Side-chain replacements in a nanobody directed against an anti-sigma factor antagonist

The target, an anti-sigma factor antagonist from Bacillaceae or possibly one domain of it, had the sequence: MNILIDVRDLNDSKYVTIRGEIDVYTAPELKEQLLPISEMEKVNMIVDLRGVSYLDSTGLGVFIGIFKNVQKNHGEFKLVGLSERLERLFSITGLSEIMTIERKLEGELT

The starting nanobody (VHH) had the sequence: QVQLVESGGGLVQAGGSLRLSCAASGSIAGMALMGWYRQAPGKQRELVAAITSSGDTVYADSVKGRFTLSRDNAKNTVYLQMNSLKPEDTAVYYCNVLLSDSYWGQGTQVTVSS

This is the structural model for those sequences.
């Protein structure tokens, strides 16, 4: 029922790591933590989903809202580290044609 | 189970406008993500726009600035206002609830003549 959200500065980017399940019970906390970042002018926001085991339509709605805010503030928003299941989810919905999804993060640092 | 019925399509000249409606048989107030898709002959179905329960919207690049998606939860309806229509917007338009079992209806035909 809980998620772990870590935010760090990586070069000129806000790198967000999420672990757990994103659903109706956890989405409010996710939104609360990501919304301030999304409102930064020209933010480069990278969200790493490798630790995400479940994502439903409520969670997708949060990411859409965050993406909209980042674009409104002239930033960039990218999803990375998706499992095959999550990649298929974004492909089936068509959201992969609208949002930036990277299969492998080159030069990734931990 | 929610049933979705598209309407509002038709024949319109380039530069014209149409407003599509997606009426739901059940409440959409708790539906987190709804969207409009379109499929032209010989093409794959593509997402045109999506709207969250809070009203946040995203659009395909090909329609940004011309299409506006809105929802009226009291009427259980989602609207796609299409302005400055182009011949390449010609397609059958479908609405759906994203990430649920797909219940594709017959859609509504939009034909834009030059």

The site was a largely helical surface of the target, where the hydrophobic Leu60, Ile64, Phe67, Leu95 and Ile98 were bordered by the polar Ser57, Thr58, Lys68 and Thr93. The nanobody met it with all three complementarity-determining regions (CDRs) and with framework residues Tyr37 and Leu47. Numbering is sequential along each chain and follows no antibody scheme.

All structures and binding effects described here were computed rather than measured. Each variant was made from, and compared with, the best design so far, termed the reference. Every replacement was in the nanobody.

(1) The replacement p.Leu33Met altered a CDR1 residue that packed against the target's Leu60 and Ile64. Predicted binding was reduced. Methionine kept both partners, so the contacts did not explain the loss, although a more flexible chain may cost more to hold in place.

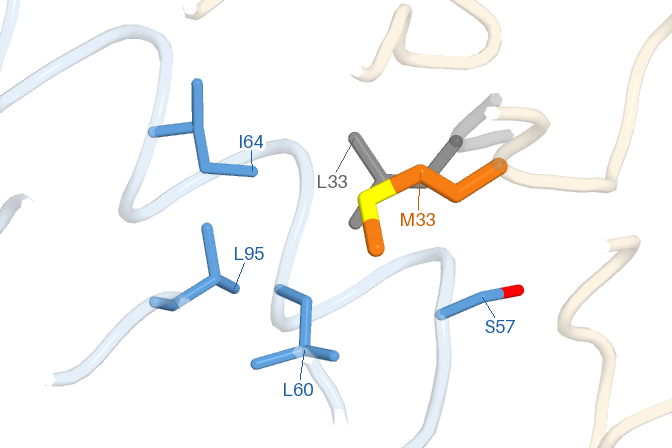
The p.Leu33Met replacement beside target Ser57, Leu60, Ile64 and Leu95, with the old side chain gray, the new one orange and target residues blue. The close-ups each come from a single predicted structure, whose polar contacts are dashed; the text follows the consensus of the predictions, so the two can differ.

(2) This variant combined p.Thr52His in CDR2 with p.Leu99Gln in CDR3. Thr52 had rested on target Gly61 and Ile64, and Leu99 on target Asp56, Ser57, Leu60, Leu89 and Thr93. The pair was predicted to diminish binding greatly, and no reliable binding mode emerged. Histidine may have been too bulky against the helix, or glutamine too polar for the target's leucines.

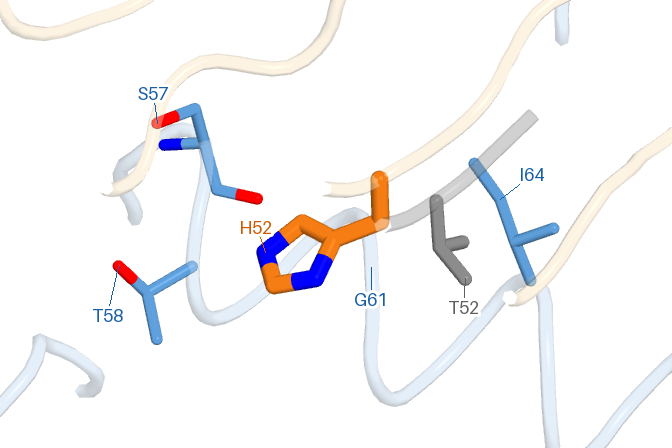
The p.Thr52His replacement with target Ser57, Thr58, Gly61 and Ile64.

(3) In p.Leu33Ile, the leucine lying against target Leu60 and Ile64 became its isomer. The variant scored below the reference. Isoleucine retained Leu60 and reached Ser57 but lost Ile64, suggesting that branching nearer the backbone suited this surface less well.

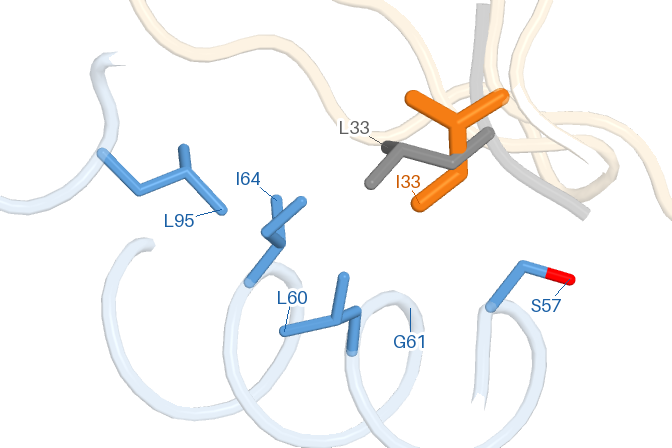
The p.Leu33Ile replacement with target Ser57, Leu60, Gly61, Ile64 and Leu95.

(4) Next, p.Val58Pro accompanied p.Leu99Met. Val58, in CDR2, had covered target Ile64, Phe67 and Ile98, while Leu99 lay against the patch around target Leu60 and Leu89. Predicted affinity was far lower, and the nanobody could not be placed with confidence. Proline restricts the backbone and may have distorted CDR2, but its effect was not separated from that of methionine.

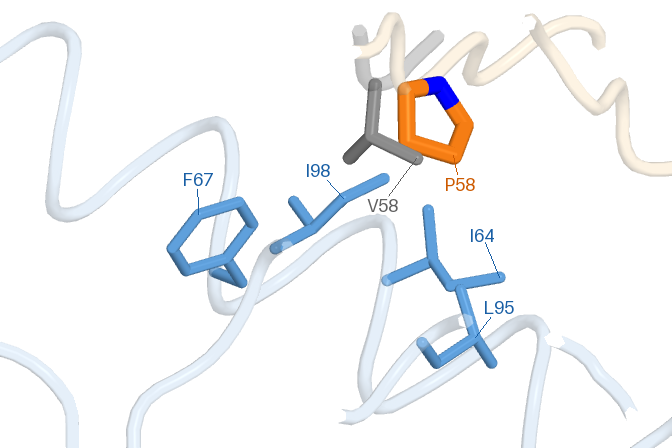
The p.Val58Pro replacement with target Ile64, Phe67, Leu95 and Ile98.

(5) The replacements p.Tyr59Leu and p.Leu98Val changed a CDR2 residue that grazed target Ile98 and a CDR3 residue that packed on target Leu95. Predicted binding was much weaker, with no dependable model of the complex. Valine may have fallen short of Leu95, or the tyrosine ring may have supported the nanobody's own structure.

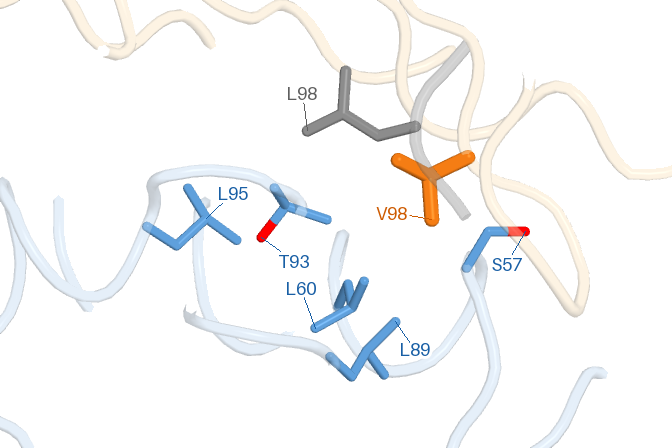
The p.Leu98Val replacement with target Ser57, Leu60, Leu89, Thr93 and Leu95.

(6) In CDR3, p.Ser102Met lengthened a residue that had no persistent contact with the target. Predicted binding was essentially unchanged, and the starting design remained the reference. Met102 packed on target Ile92 and Thr93, and nanobody Leu98 gained target Ser57. However, nanobody Leu33 lost target Leu60, and nanobody Glu46 approached the like-charged target Glu97, so gains and losses may have cancelled.

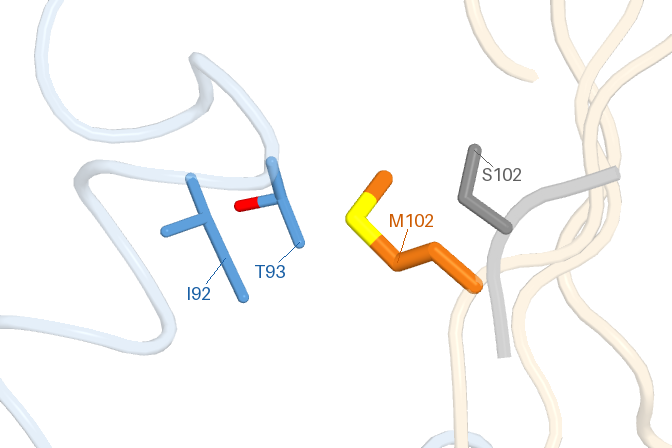
The p.Ser102Met replacement with target Ile92 and Thr93.

(7) Together, p.Leu98Asn and p.Leu99Arg replaced the CDR3 leucines, the first of which touched target Leu95 and the second the patch around target Leu60 and Leu89. This variant scored far below the reference and gave no trustworthy orientation. Burying an amide and a positive charge against hydrophobic side chains was probably costly, though neither was examined alone.

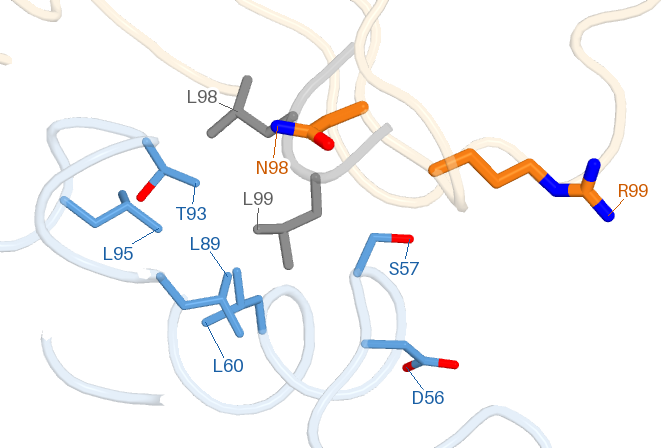
The p.Leu98Asn and p.Leu99Arg replacements, laid onto the earlier design's pose, with target Asp56, Ser57, Leu60, Leu89, Thr93 and Leu95.

(8) The replacement p.Met31Asp in CDR1 was paired with p.Thr57Ile in CDR2. Met31 had made no lasting target contact, and Thr57 only brushed target Lys68. Predicted binding was improved, and this variant became the reference. Asp31 packed against and hydrogen-bonded to target Thr58, while its backbone bonded to target Ser57. The backbone of Ile57 formed a hydrogen bond to target Lys68. Elsewhere, nanobody Val58 gained target Lys68 and nanobody Leu98 gained target Ser57, although Leu33 lost target Leu60. Polar anchoring at both ends of the site plausibly explained the gain, which could not be assigned to either replacement alone.

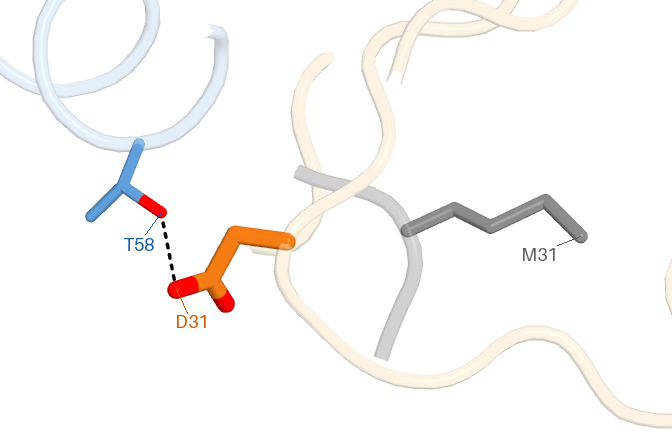
The p.Met31Asp replacement with target Thr58.

(9) On the new reference, p.Leu99Met altered a residue whose backbone now hydrogen-bonded to target Ser57. Predicted affinity was lower. Methionine made only marginal contact with Ser57 and the bond disappeared, perhaps because leucine had helped to position the CDR3 backbone.

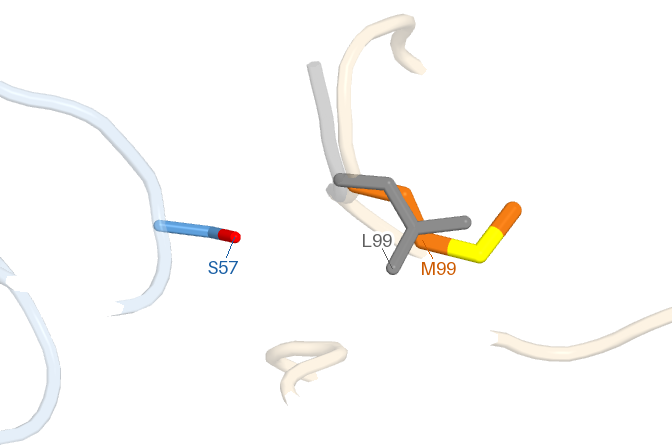
The p.Leu99Met replacement with target Ser57.

(10) With p.Ile57Tyr, an aromatic ring was introduced where the nanobody backbone bonded to target Lys68. The replacement was predicted to diminish binding sharply. Tyrosine packed against Lys68, but the hydrogen bond was lost, as was the contact between nanobody Val58 and that lysine. The larger side chain may have disturbed the local fit.

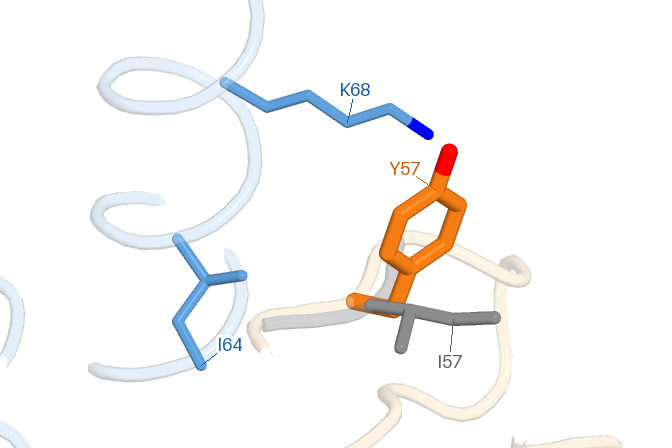
The p.Ile57Tyr replacement with target Ile64 and Lys68.

(11) This variant carried p.Val58Ile and p.Tyr59Leu. Val58 had packed on target Phe67, Lys68 and Ile98, with Tyr59 at the fringe of Ile98. Predicted binding was greatly reduced. Position 58 exchanged Lys68 for Ile64, and Leu59 still only grazed Ile98. These modest shifts did not readily explain so large a loss. Both variants containing p.Tyr59Leu had fared poorly, but neither isolated it.

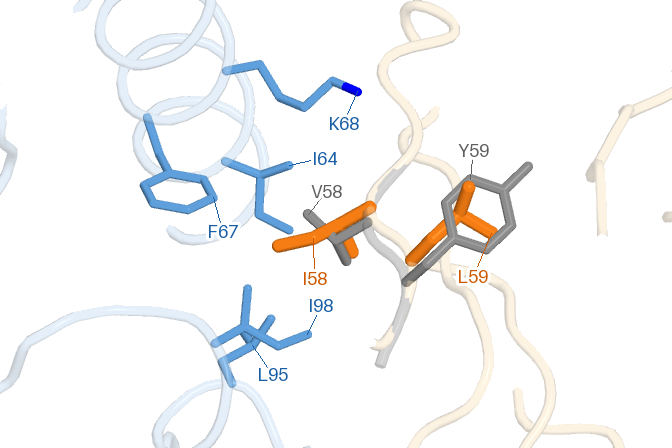
The p.Val58Ile and p.Tyr59Leu replacements with target Ile64, Phe67, Lys68, Leu95 and Ile98.

(12) In CDR2, p.Asp56Leu removed a charged side chain that lightly touched target Ile64 and Gly65. The variant scored far below the reference. Leucine skimmed those residues along with Gly61 and Lys68, while nanobody Leu33 lost target Ile64 and nanobody Val58 lost target Phe67 and Lys68. The aspartate may have helped to seat the loop, possibly through attraction to the nearby Lys68.

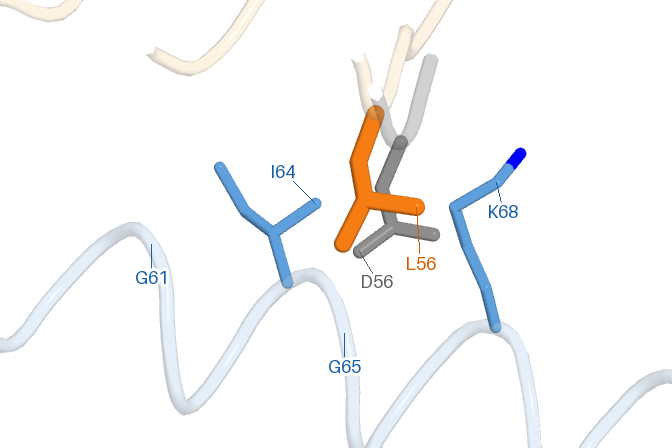
The p.Asp56Leu replacement with target Gly61, Ile64, Gly65 and Lys68.

(13) The replacement p.Ser102Met was revisited in the background of Asp31 and Ile57, where Ser102 still lacked a stable target contact. It was predicted to boost binding and was carried forward into a new reference. Methionine again packed on target Ile92 and Thr93, this time without the accompanying charge repulsion or loss of contact seen in variant 6. The added hydrophobic packing could therefore plausibly yield a net gain.

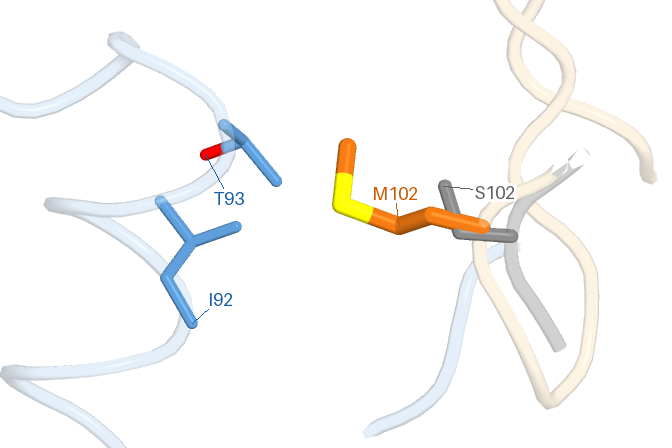
The p.Ser102Met replacement with target Ile92 and Thr93.

(14) The pair p.Ile57Leu and p.Tyr59Lys changed the residue bonded through its backbone to target Lys68 and the residue bordering target Ile98. Predicted binding was weaker. Both interactions persisted, and nanobody Leu99 gained a hydrogen bond between its backbone and that of target Ser57. The contacts thus offered no explanation for the decline.

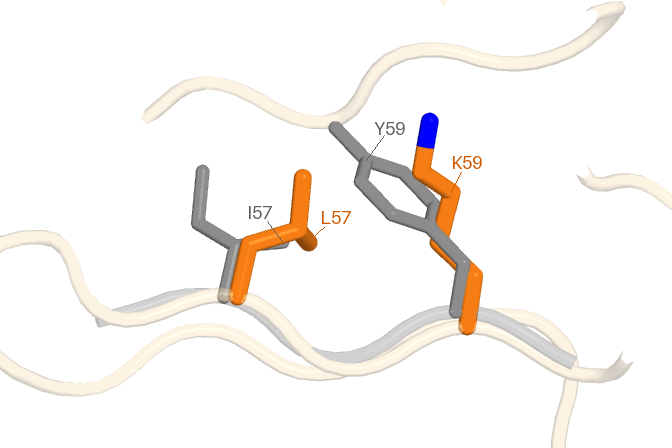
The p.Ile57Leu and p.Tyr59Lys replacements, with no target residue near enough to be drawn.

(15) Here p.Asp31Pro was combined with p.Leu98Ser. Asp31 had hydrogen-bonded to target Ser57 and Thr58, whereas Leu98 now only skirted target Ser57, Leu60 and Thr93. Predicted affinity was much lower, and the arrangement of the complex was left uncertain. Proline has neither a backbone NH nor a polar side chain, so it probably could not reproduce the aspartate's bonds, and serine may also have deprived CDR3 of hydrophobic support.

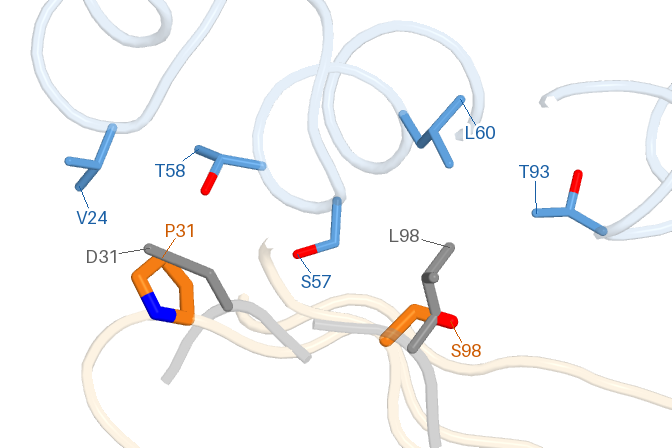
The p.Asp31Pro and p.Leu98Ser replacements with target Val24, Ser57, Thr58, Leu60 and Thr93.

(16) The replacement p.Asp56Asn neutralized a residue resting on target Gly65 while largely preserving its shape. Predicted binding was markedly reduced. Asparagine kept that contact, and nanobody Leu98 gained a backbone hydrogen bond to target Ser57 and packing on target Leu89, but Asp31 lost its hydrogen bond to target Thr58. Since leucine had also fared poorly at position 56, the negative charge seemed to matter, although no salt bridge was evident.

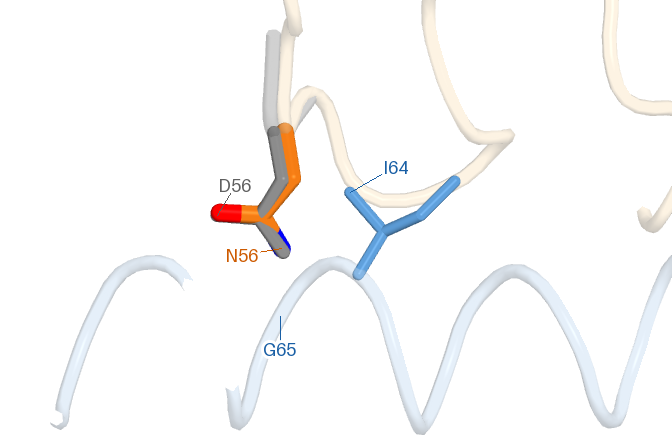
The p.Asp56Asn replacement with target Ile64 and Gly65.

(17) In p.Leu33Phe and p.Leu99Phe, rings replaced a leucine that packed on target Ile64 and another that barely reached target Ser57. The variant scored far below the reference. Phe33 kept Ile64 and added target Leu95, but Phe99 found no consistent partner, and nanobody Asp31 lost its interactions with target Ser57 and Thr58. The extra bulk at one or both positions may have pushed CDR1 away.

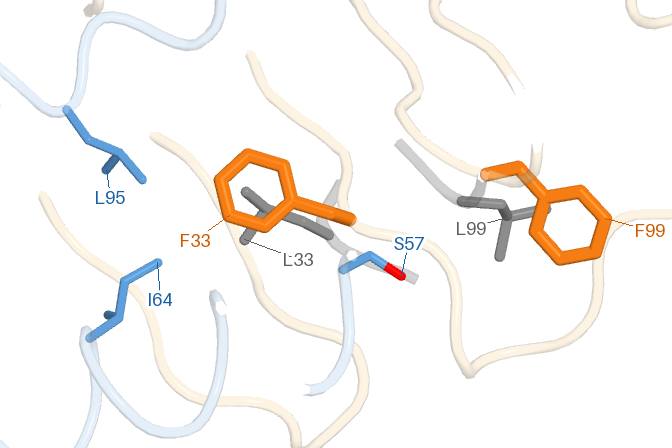
The p.Leu33Phe and p.Leu99Phe replacements with target Ser57, Ile64 and Leu95.

(18) The replacement p.Leu33Ala shortened the side chain lying against target Ile64 to a methyl group. Predicted binding was far weaker, and no convincing complex was obtained. Alanine presumably left a gap in the interface. Taken with the methionine and isoleucine variants, this suggested that both the size and the shape of leucine mattered.

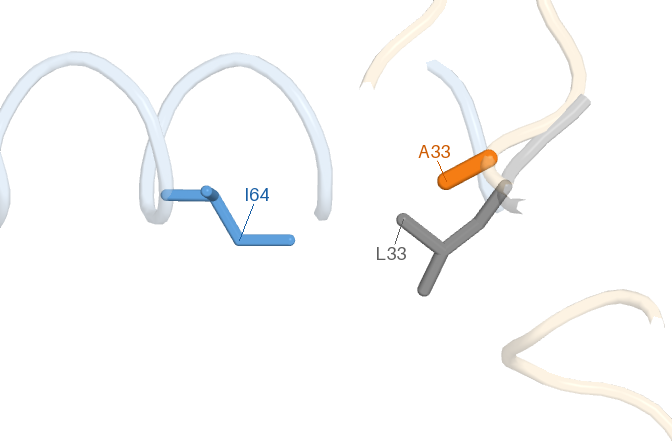
The p.Leu33Ala replacement with target Ile64.

The best design overall was variant 13, carrying p.Met31Asp, p.Thr57Ile and p.Ser102Met. It scored far above the starting nanobody, and its interface was predicted with confidence. Its sequence was: QVQLVESGGGLVQAGGSLRLSCAASGSIAGDALMGWYRQAPGKQRELVAAITSSGDIVYADSVKGRFTLSRDNAKNTVYLQMNSLKPEDTAVYYCNVLLSDMYWGQGTQVTVSS

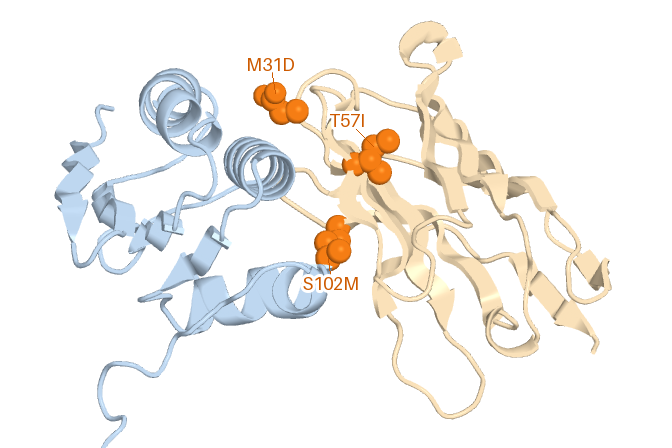
The final complex, with the target pale blue, the nanobody pale orange and side chains differing from the start shown as orange spheres.

The predictions favored a closely fitted hydrophobic center flanked by hydrogen bonds. At the center, nanobody Leu33 covered target Ile64, the compact Thr52 lay against target Gly61 and Ile64, and Val58 met target Phe67, Lys68 and Ile98. At the edges, the preferred combination was Asp31, bonded to target Ser57 and Thr58, with Ile57, bonded through its backbone to target Lys68. In that background, the long nonpolar Met102 added useful packing on target Ile92 and Thr93. An acidic residue was favored at nanobody position 56, beside target Gly65. Framework Tyr37, hydrogen-bonded to the backbone of target Thr93, and Leu47, against target Gly94 and Ile98, completed the interface but were never varied.

The predictions argued against smaller, differently branched or more flexible side chains at nanobody position 33, neutral replacements at 56, tyrosine at 57 and methionine at 99. Proline at 31 or 58, histidine at 52, phenylalanine at 33 or 99, loss of Tyr59 and polar replacements of the CDR3 leucines were also disfavored, though only in combinations. Overall, the models favored keeping the existing hydrophobic fit and adding contacts at its margins.